# Designing a minibinder against an acyl-CoA N-acyltransferase

The target was an acyl-CoA N-acyltransferase from Auriculariales sp. MPI-PUGE-AT-0066.

Target sequence: MSNLVVRSATLEDLSAIEELRTAAFDESGDSLRVFPGGLTDPEGLQQFLLERIRKNLSGEDPTVSAQIWMVAEDSVTRKLAAVMRYEKFEDVCAKPQVPIIELPFAGPDSARFFNELTATRRELMGSQLHYYVHLLAAHPRFQRRGAARALMSHLFTIANSEDTTIYLESSQVAVPVYKRLGFKEMGRTIPFPCAPGEELGSVVSTIMIKEPES

Starting binder: SETVEELEEVQERLEVLLEKLENDELTEEEGIEMAHLMVRLDDLIEELGEDEEEDRERFEKFRNKLWDAVEKNPEMFRLYRKYGGGGLYAVIDF

A model of the two together, with the target as the first chain:
């Protein structure tokens, strides 16, 4: 029996959000594909990522205050089952793209990846109104228990009422999940950063959208 | 029911594995078995019907006990993510 409460995140959720994100992603190695510096300085990477979440939640940078953080909380255990960060874009092309040049802990291909994500979204969405899902993660304990669906249902309600498309870049493992939620592939992929010994393009992010429903 | 009978068999084996985990006696092969059985447990709980609410409640209670132990053990949690089920739904956090 899962009784999930969907609510806005607060700074009190900071460490639980970082723990959840780490639990959801790190076994696949995706975090280390983007931030290989974490292999030699895992605590430094953890601190870097934690600080970025804190800045978003605190509102210290008003240019990112439009990002909305939602959590699904299990009412029985009070544990966070899932987290979603999303943002509404009136016109992603309203401002010129500012390329990422360097990132702490990042690999030689990481800036290319992030810049390509942004450039592709600007190409495909242009001046079209859309919601962009920056992050959706579910804790393995709460997989198959509707936590990600609960968060996405919150966003679906908003997007449907506003007749607005939702856009995201899916991990390969999440593509079937997004399809069951009504997302469709756009026929575009973006090569993910490679682990040592991997060929570029062996792992991709898949562009997916969901049109509003009446 | 057949679902409840299988749930009881799965729980019985998981109780043995859980005791080994808590005593630092779980082998890697047993951890992989534990991960697979945890996935099977979830599938079987989902199969329970509306007229099996009391069974659902007791197996959910056992599931919570199991996860409380697994989350506290980094190696078992790693094995679950690799062989049972991983995190999902990633977009880039930047």

All structures and changes in binding were computed by a model that scores predicted interfaces; none was measured.

## Round 1

The first replacement was L to E at position 88, in the binder's terminal loop, where leucine only grazed target residues including F25 and V177. The variant was superior by the score and was kept. Glutamate lay against target F25, despite the like charge of nearby D30. A polar side chain may have suited a spot where leucine buried little surface.

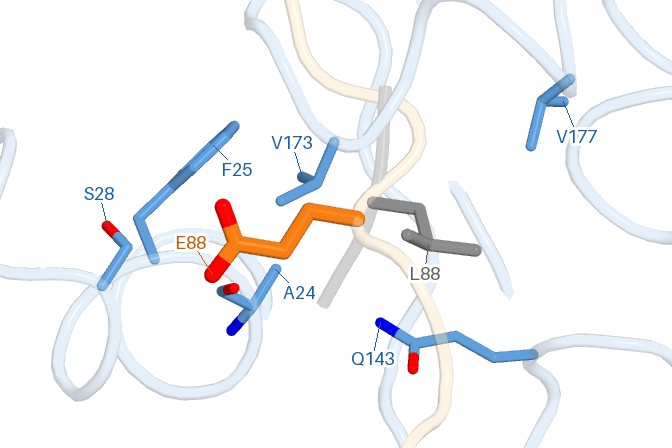
L to E at position 88 near target F25 and V177, with the old side chain gray, the new one orange and target residues blue. Each close-up shows one of several predicted models, with close polar atoms joined by dashes; the text follows the consensus of the predictions, so the two can differ.

## Round 2

Four replacements came together: R to D at position 63, R to L at 81, A to K at 90 and D to S at 93. The arginines had touched target R141, R145 and E27, while the loop residues hydrogen-bonded to target L136 and H134. The result was far inferior by the score. No reliable complex was predicted, and no single replacement could be blamed.

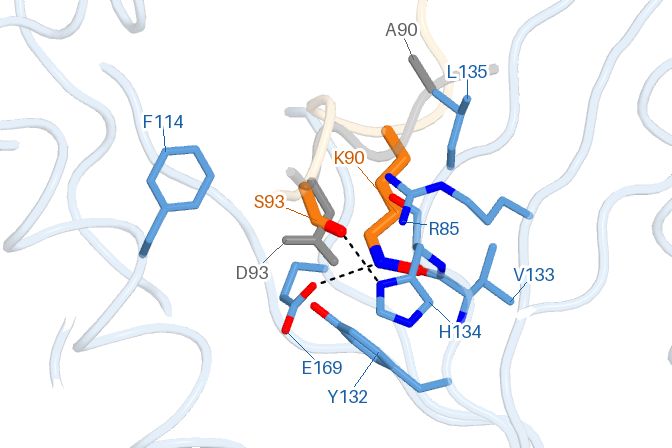
A to K at position 90 and D to S at 93, near target H134 and L135.

## Round 3

The replacement was A to N at position 90, whose backbone had paired with that of target L136. The score was essentially unchanged, and alanine stayed. Asparagine bonded to the backbone of target V133 and touched L135, apparently an even trade.

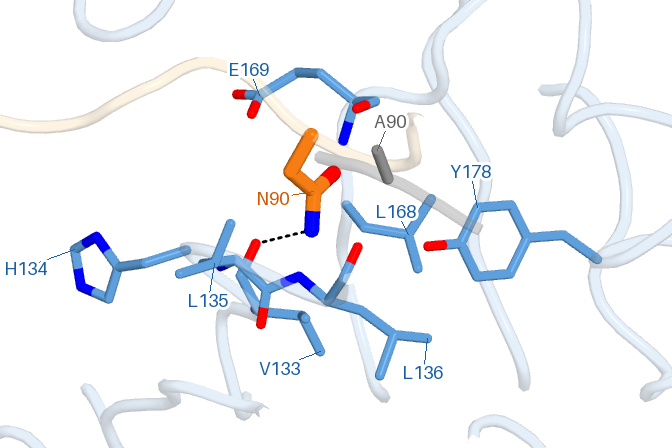
A to N at position 90, near target V133, L135 and L136.

## Round 4

Helix 3 received E to M at position 60 and R to W at 63. Glutamate had formed a salt bridge with target R145, and arginine had touched R145 and bonded to the R141 backbone. By the score, the pair was inferior. Methionine rested against R145, but tryptophan made little contact, so the lost polar interactions probably went uncompensated.

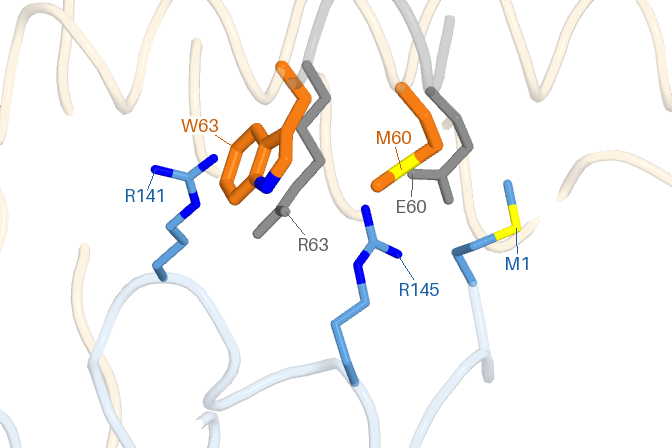
E to M at position 60 and R to W at 63, near target R141 and R145.

## Round 5

This round combined G to A at position 84, in helix 4, with F to Q at 94, the last residue. Glycine had no consistent contact, and phenylalanine lay against target F114. The combination proved superior by the score and became the best design so far.

Binder A84 bonded through its backbone to target R144, and binder Q94 did likewise to target R52 while still touching F114. Binder V39, D42 and Y80 also engaged R144, although two salt bridges to target R145 disappeared. Alanine may have steadied the helix, but neither replacement was tested alone.

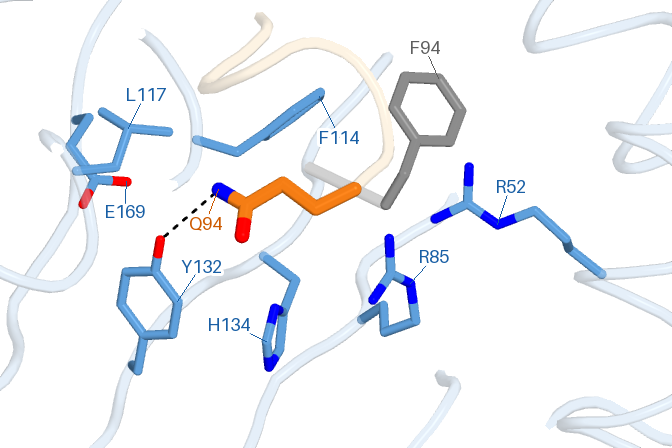
F to Q at position 94, near target R52 and F114.

## Round 6

Next came E to Q at position 71, in helix 3, and V to S at 91. Glutamate had formed a salt bridge with target R141, and valine had touched target E169. The score rated the variant far inferior, and its placement was uncertain. Losing either the charge or the nonpolar contact could have been responsible.

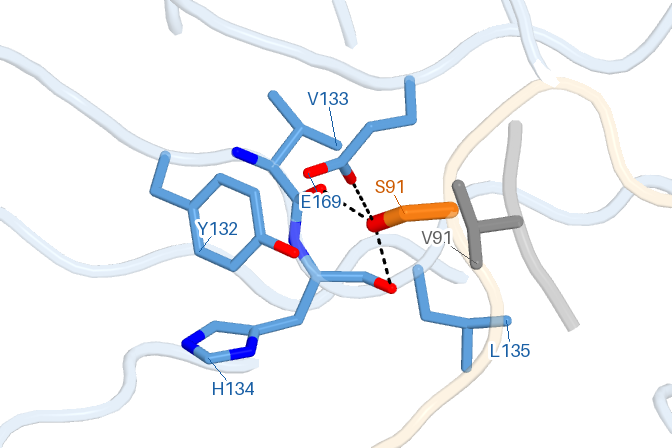
V to S at position 91, near target L135 and E169.

## Round 7

The replacement D to E at position 68 lengthened another helix 3 partner of target R141. It was inferior by the score. The salt bridge survived, so the contacts did not explain the loss; the shorter side chain may simply have fitted better.

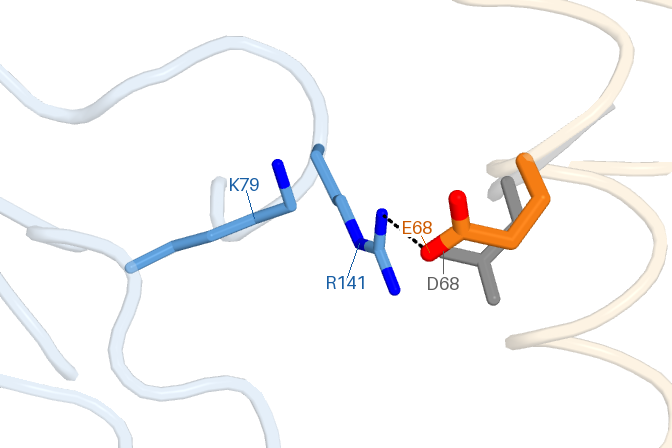
D to E at position 68, near target K79 and R141.

## Round 8

The replacements were R to K at position 63, N to L at 64, E to V at 88 and Y to W at 89. The first two sites had contacted target R145 and R141, respectively. Binder E88 had bonded to target A138 and A148, and binder Y89 had touched target F25, A137 and S171. This design was far inferior by the score. Without a dependable predicted complex, the four effects could not be separated.

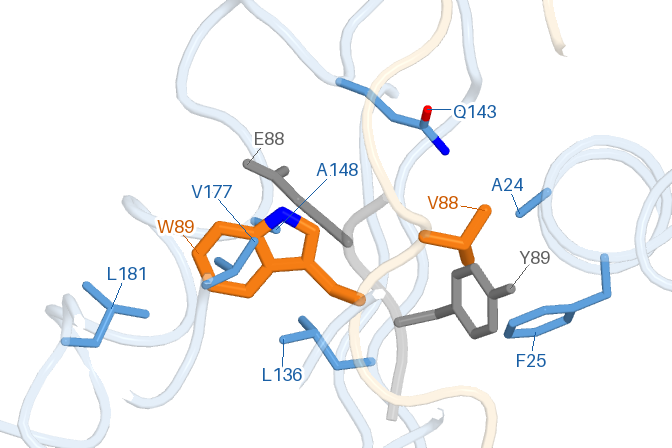
E to V at position 88 and Y to W at 89, near target F25, L136 and A148.

## Round 9

The loop received G to D at position 86 and Q to D at 94, whose backbones had bonded to target Q143 and R52, respectively. The score was about level, and neither was kept. Both bonds persisted, and binder D94 gained a salt bridge with target R85. Binder E88 lost its backbone bond to target A138, perhaps offsetting that gain.

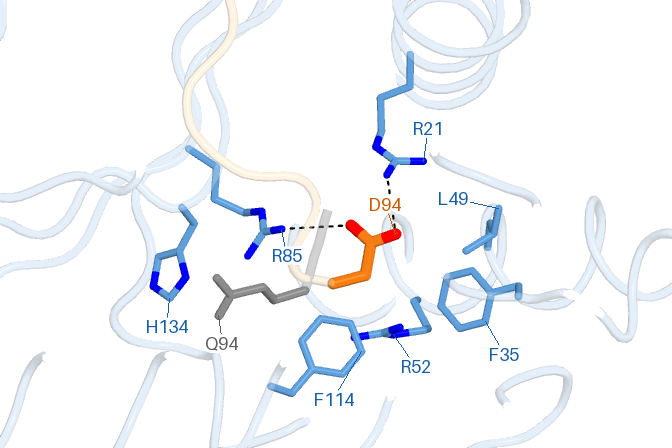
Q to D at position 94, near target R52 and R85.

## Round 10

In helix 4, R to H at position 78 altered a residue that only brushed target E27. The variant was comparable by the score, and arginine remained. Histidine hydrogen-bonded to E27, but gains and losses elsewhere seemed to cancel.

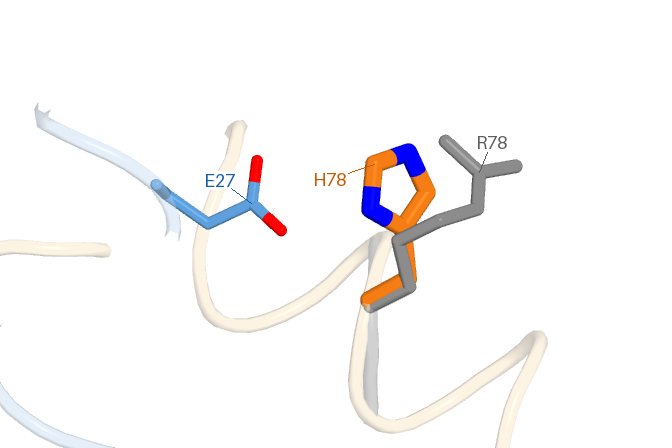
R to H at position 78, near target E27.

## Round 11

The sole replacement was E to N at position 71, where glutamate paired with target R141. The score placed it far below the best design so far. No trustworthy complex emerged, suggesting that a shorter, neutral side chain could not stand in for the salt bridge.

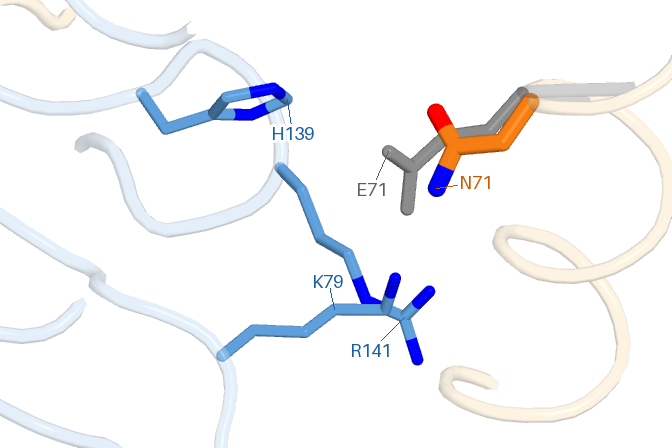
E to N at position 71, overlaid on the earlier design's pose near target H139 and R141.

## Round 12

Four aromatic residues entered: D to Y at position 68, K to Y at 82, E to W at 88 and I to Y at 92. The original residues had contacted target R141, E27, A148 and D30, respectively. By the score, the variant was far inferior. Its binding mode was unresolved; added bulk and the lost salt bridge at position 68 were both plausible causes.

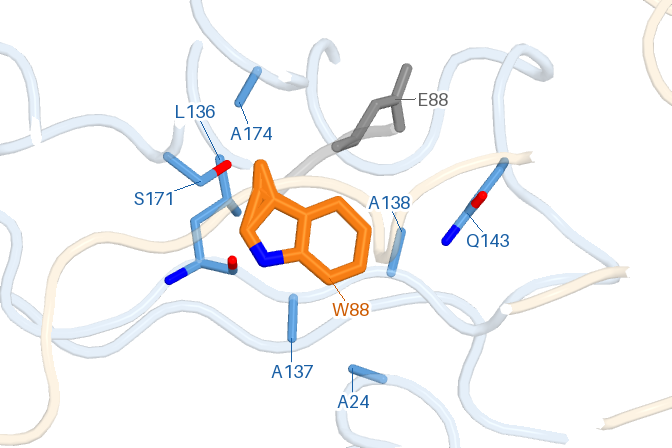
E to W at position 88, near target L136, A138 and S171.

## Round 13

This round joined R to K at position 81, G to Q at 86, A to N at 90 and D to G at 93. Arginine had formed salt bridges with target D26 and E27, and aspartate with target R85. Glycine and alanine had made backbone bonds to target Q143 and L136. The design was superior by the score, and all four were carried forward.

Binder K81 bonded to the target A23 backbone, binder Q86 lay against target Q143, and binder G93 bonded to target R52. Binder N90 hydrogen-bonded to target L136, E169 and Y178, while binder Y89 gained contacts with target L136, A148 and V177. The loop probably sat more snugly. Asparagine alone had made no difference in round 3, so any benefit from it likely depended on its surroundings.

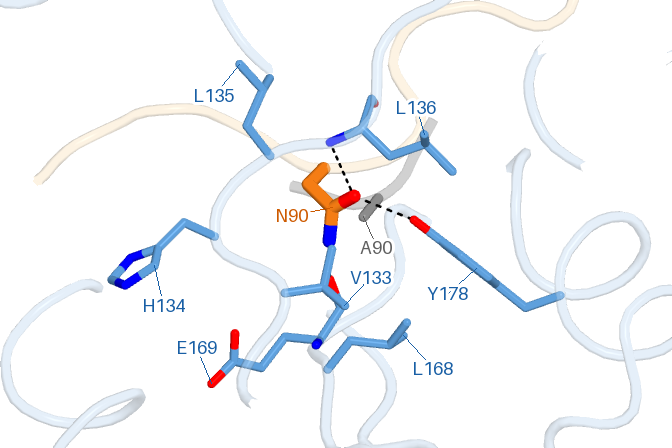
A to N at position 90, near target L136, E169 and Y178.

## Round 14

The replacement was E to S at position 71, where glutamate now touched target H139 as well as pairing with R141. The outcome was far inferior by the score, with no credible placement. All three neutral residues tried here had fared badly, two of them alone, which pointed to a need for negative charge.

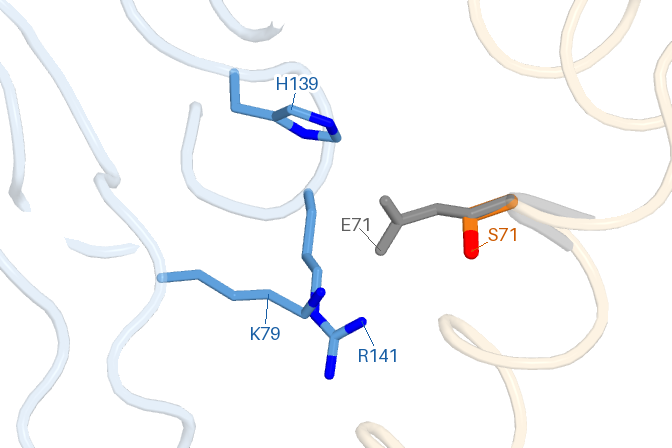
E to S at position 71, overlaid on the earlier design's pose near target H139 and R141.

## Round 15

Two side chains were removed: A to G at position 84 and Y to G at 89. Alanine's backbone had bonded to target R144, and tyrosine had nestled among target L136, A137, A138, A148, A174, V177 and Y178. The score judged the pair inferior. Binder G84 made no lasting contact and G89 only faint ones. Emptying this largely nonpolar pocket was a likely cost, though position 84 may have contributed.

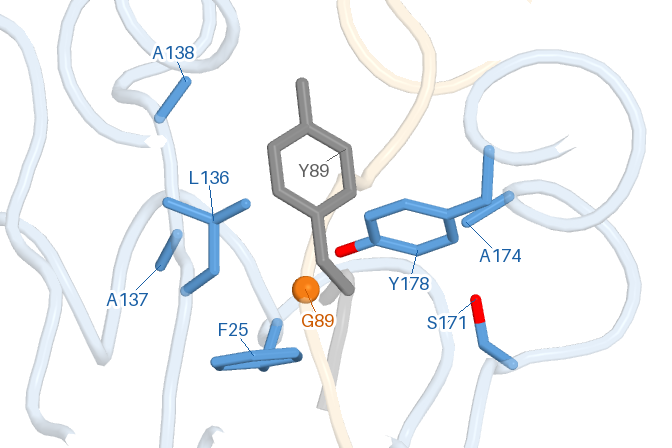
Y to G at position 89, near target L136, A174 and Y178.

## Round 16

The replacement R to Q at position 63 removed a positive charge lying against target R145. It was inferior by the score. Glutamine hydrogen-bonded to R145, but binder Q86 lost its backbone bond to target Q143. Relieving the apparent repulsion did not help, possibly because arginine supported the wider arrangement.

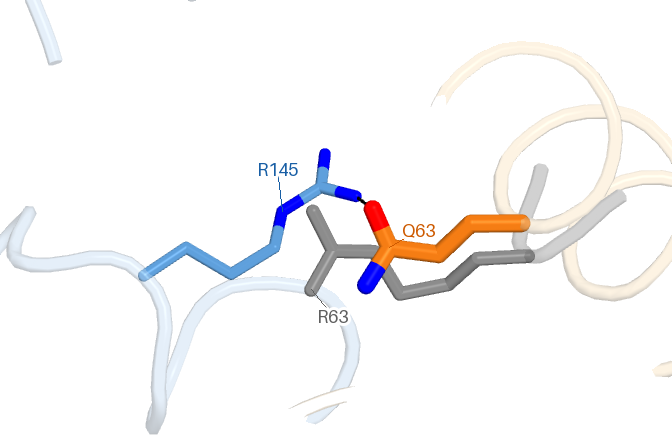
R to Q at position 63, near target R145.

## Round 17

The replacements were F to M at position 77, Q to N at 86, I to R at 92 and Q to F at 94. Phenylalanine had rested on target A23, H139 and P140, and isoleucine had made only marginal contacts. The glutamines had bonded to target Q143 (from 86) and to R52 and T118 (from 94). The variant was far inferior by the score.

Binder M77 retained only target P140, and both glutamines' hydrogen bonds vanished. Binder R92 gained bonds to target F114, T118 and Y132, which apparently could not repay these losses.

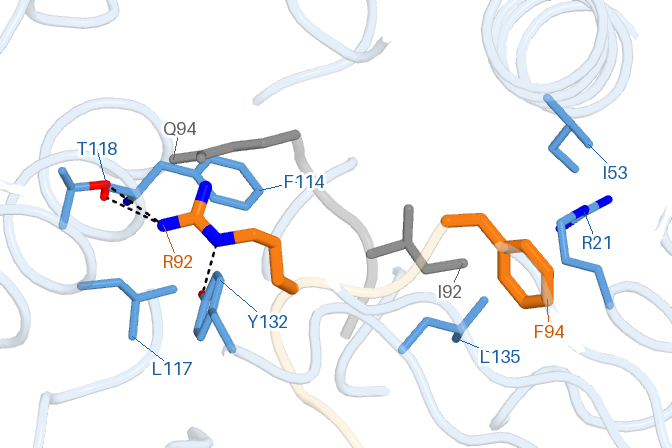
I to R at position 92 and Q to F at 94, near target R21, F114 and T118.

## What the predictions favored

The best design came from round 13 and included the replacements from rounds 1 and 5. It was far superior to the start by the score, with a confidently predicted interface.

Final binder: SETVEELEEVQERLEVLLEKLENDELTEEEGIEMAHLMVRLDDLIEELGEDEEEDRERFEKFRNKLWDAVEKNPEMFRLYKKYAGQGEYNVIGQ

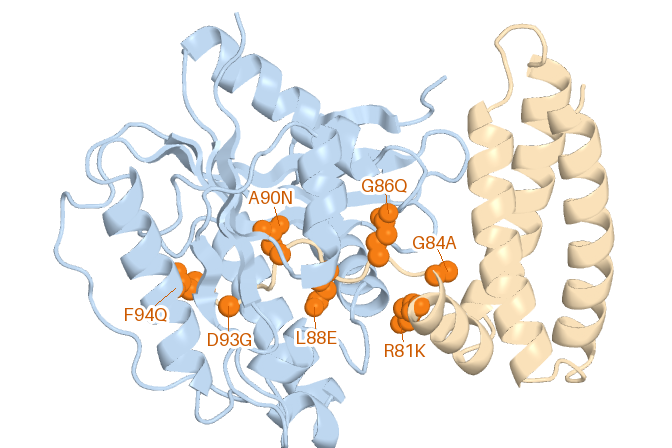
The final complex, with the target pale blue, the binder pale orange and side chains that differ from the start as orange spheres.

The predictions favored acidic side chains facing target R141: glutamate at binder position 71 and aspartate, rather than glutamate, at 68, with binder N64 adding a hydrogen bond. The best design placed aromatic residues at binder positions 67, 77 and 80 around target P140, and kept arginine at 63 despite the neighboring target R145.

In the loop, the favored arrangement had binder Y89 filling the pocket by target L136 and V177, flanked by polar E88 and N90. Binder A84, Q86, G93 and Q94 supplied backbone bonds to target R144, Q143 and R52, although several of these residues were tested only in combination.

The clearest thing to avoid was a neutral residue at position 71. Designs that replaced binder R63 or Y89, or put nonpolar residues back at 88, also fared poorly, mostly in company with other changes. A new hydrogen bond or salt bridge did not by itself ensure better predicted binding.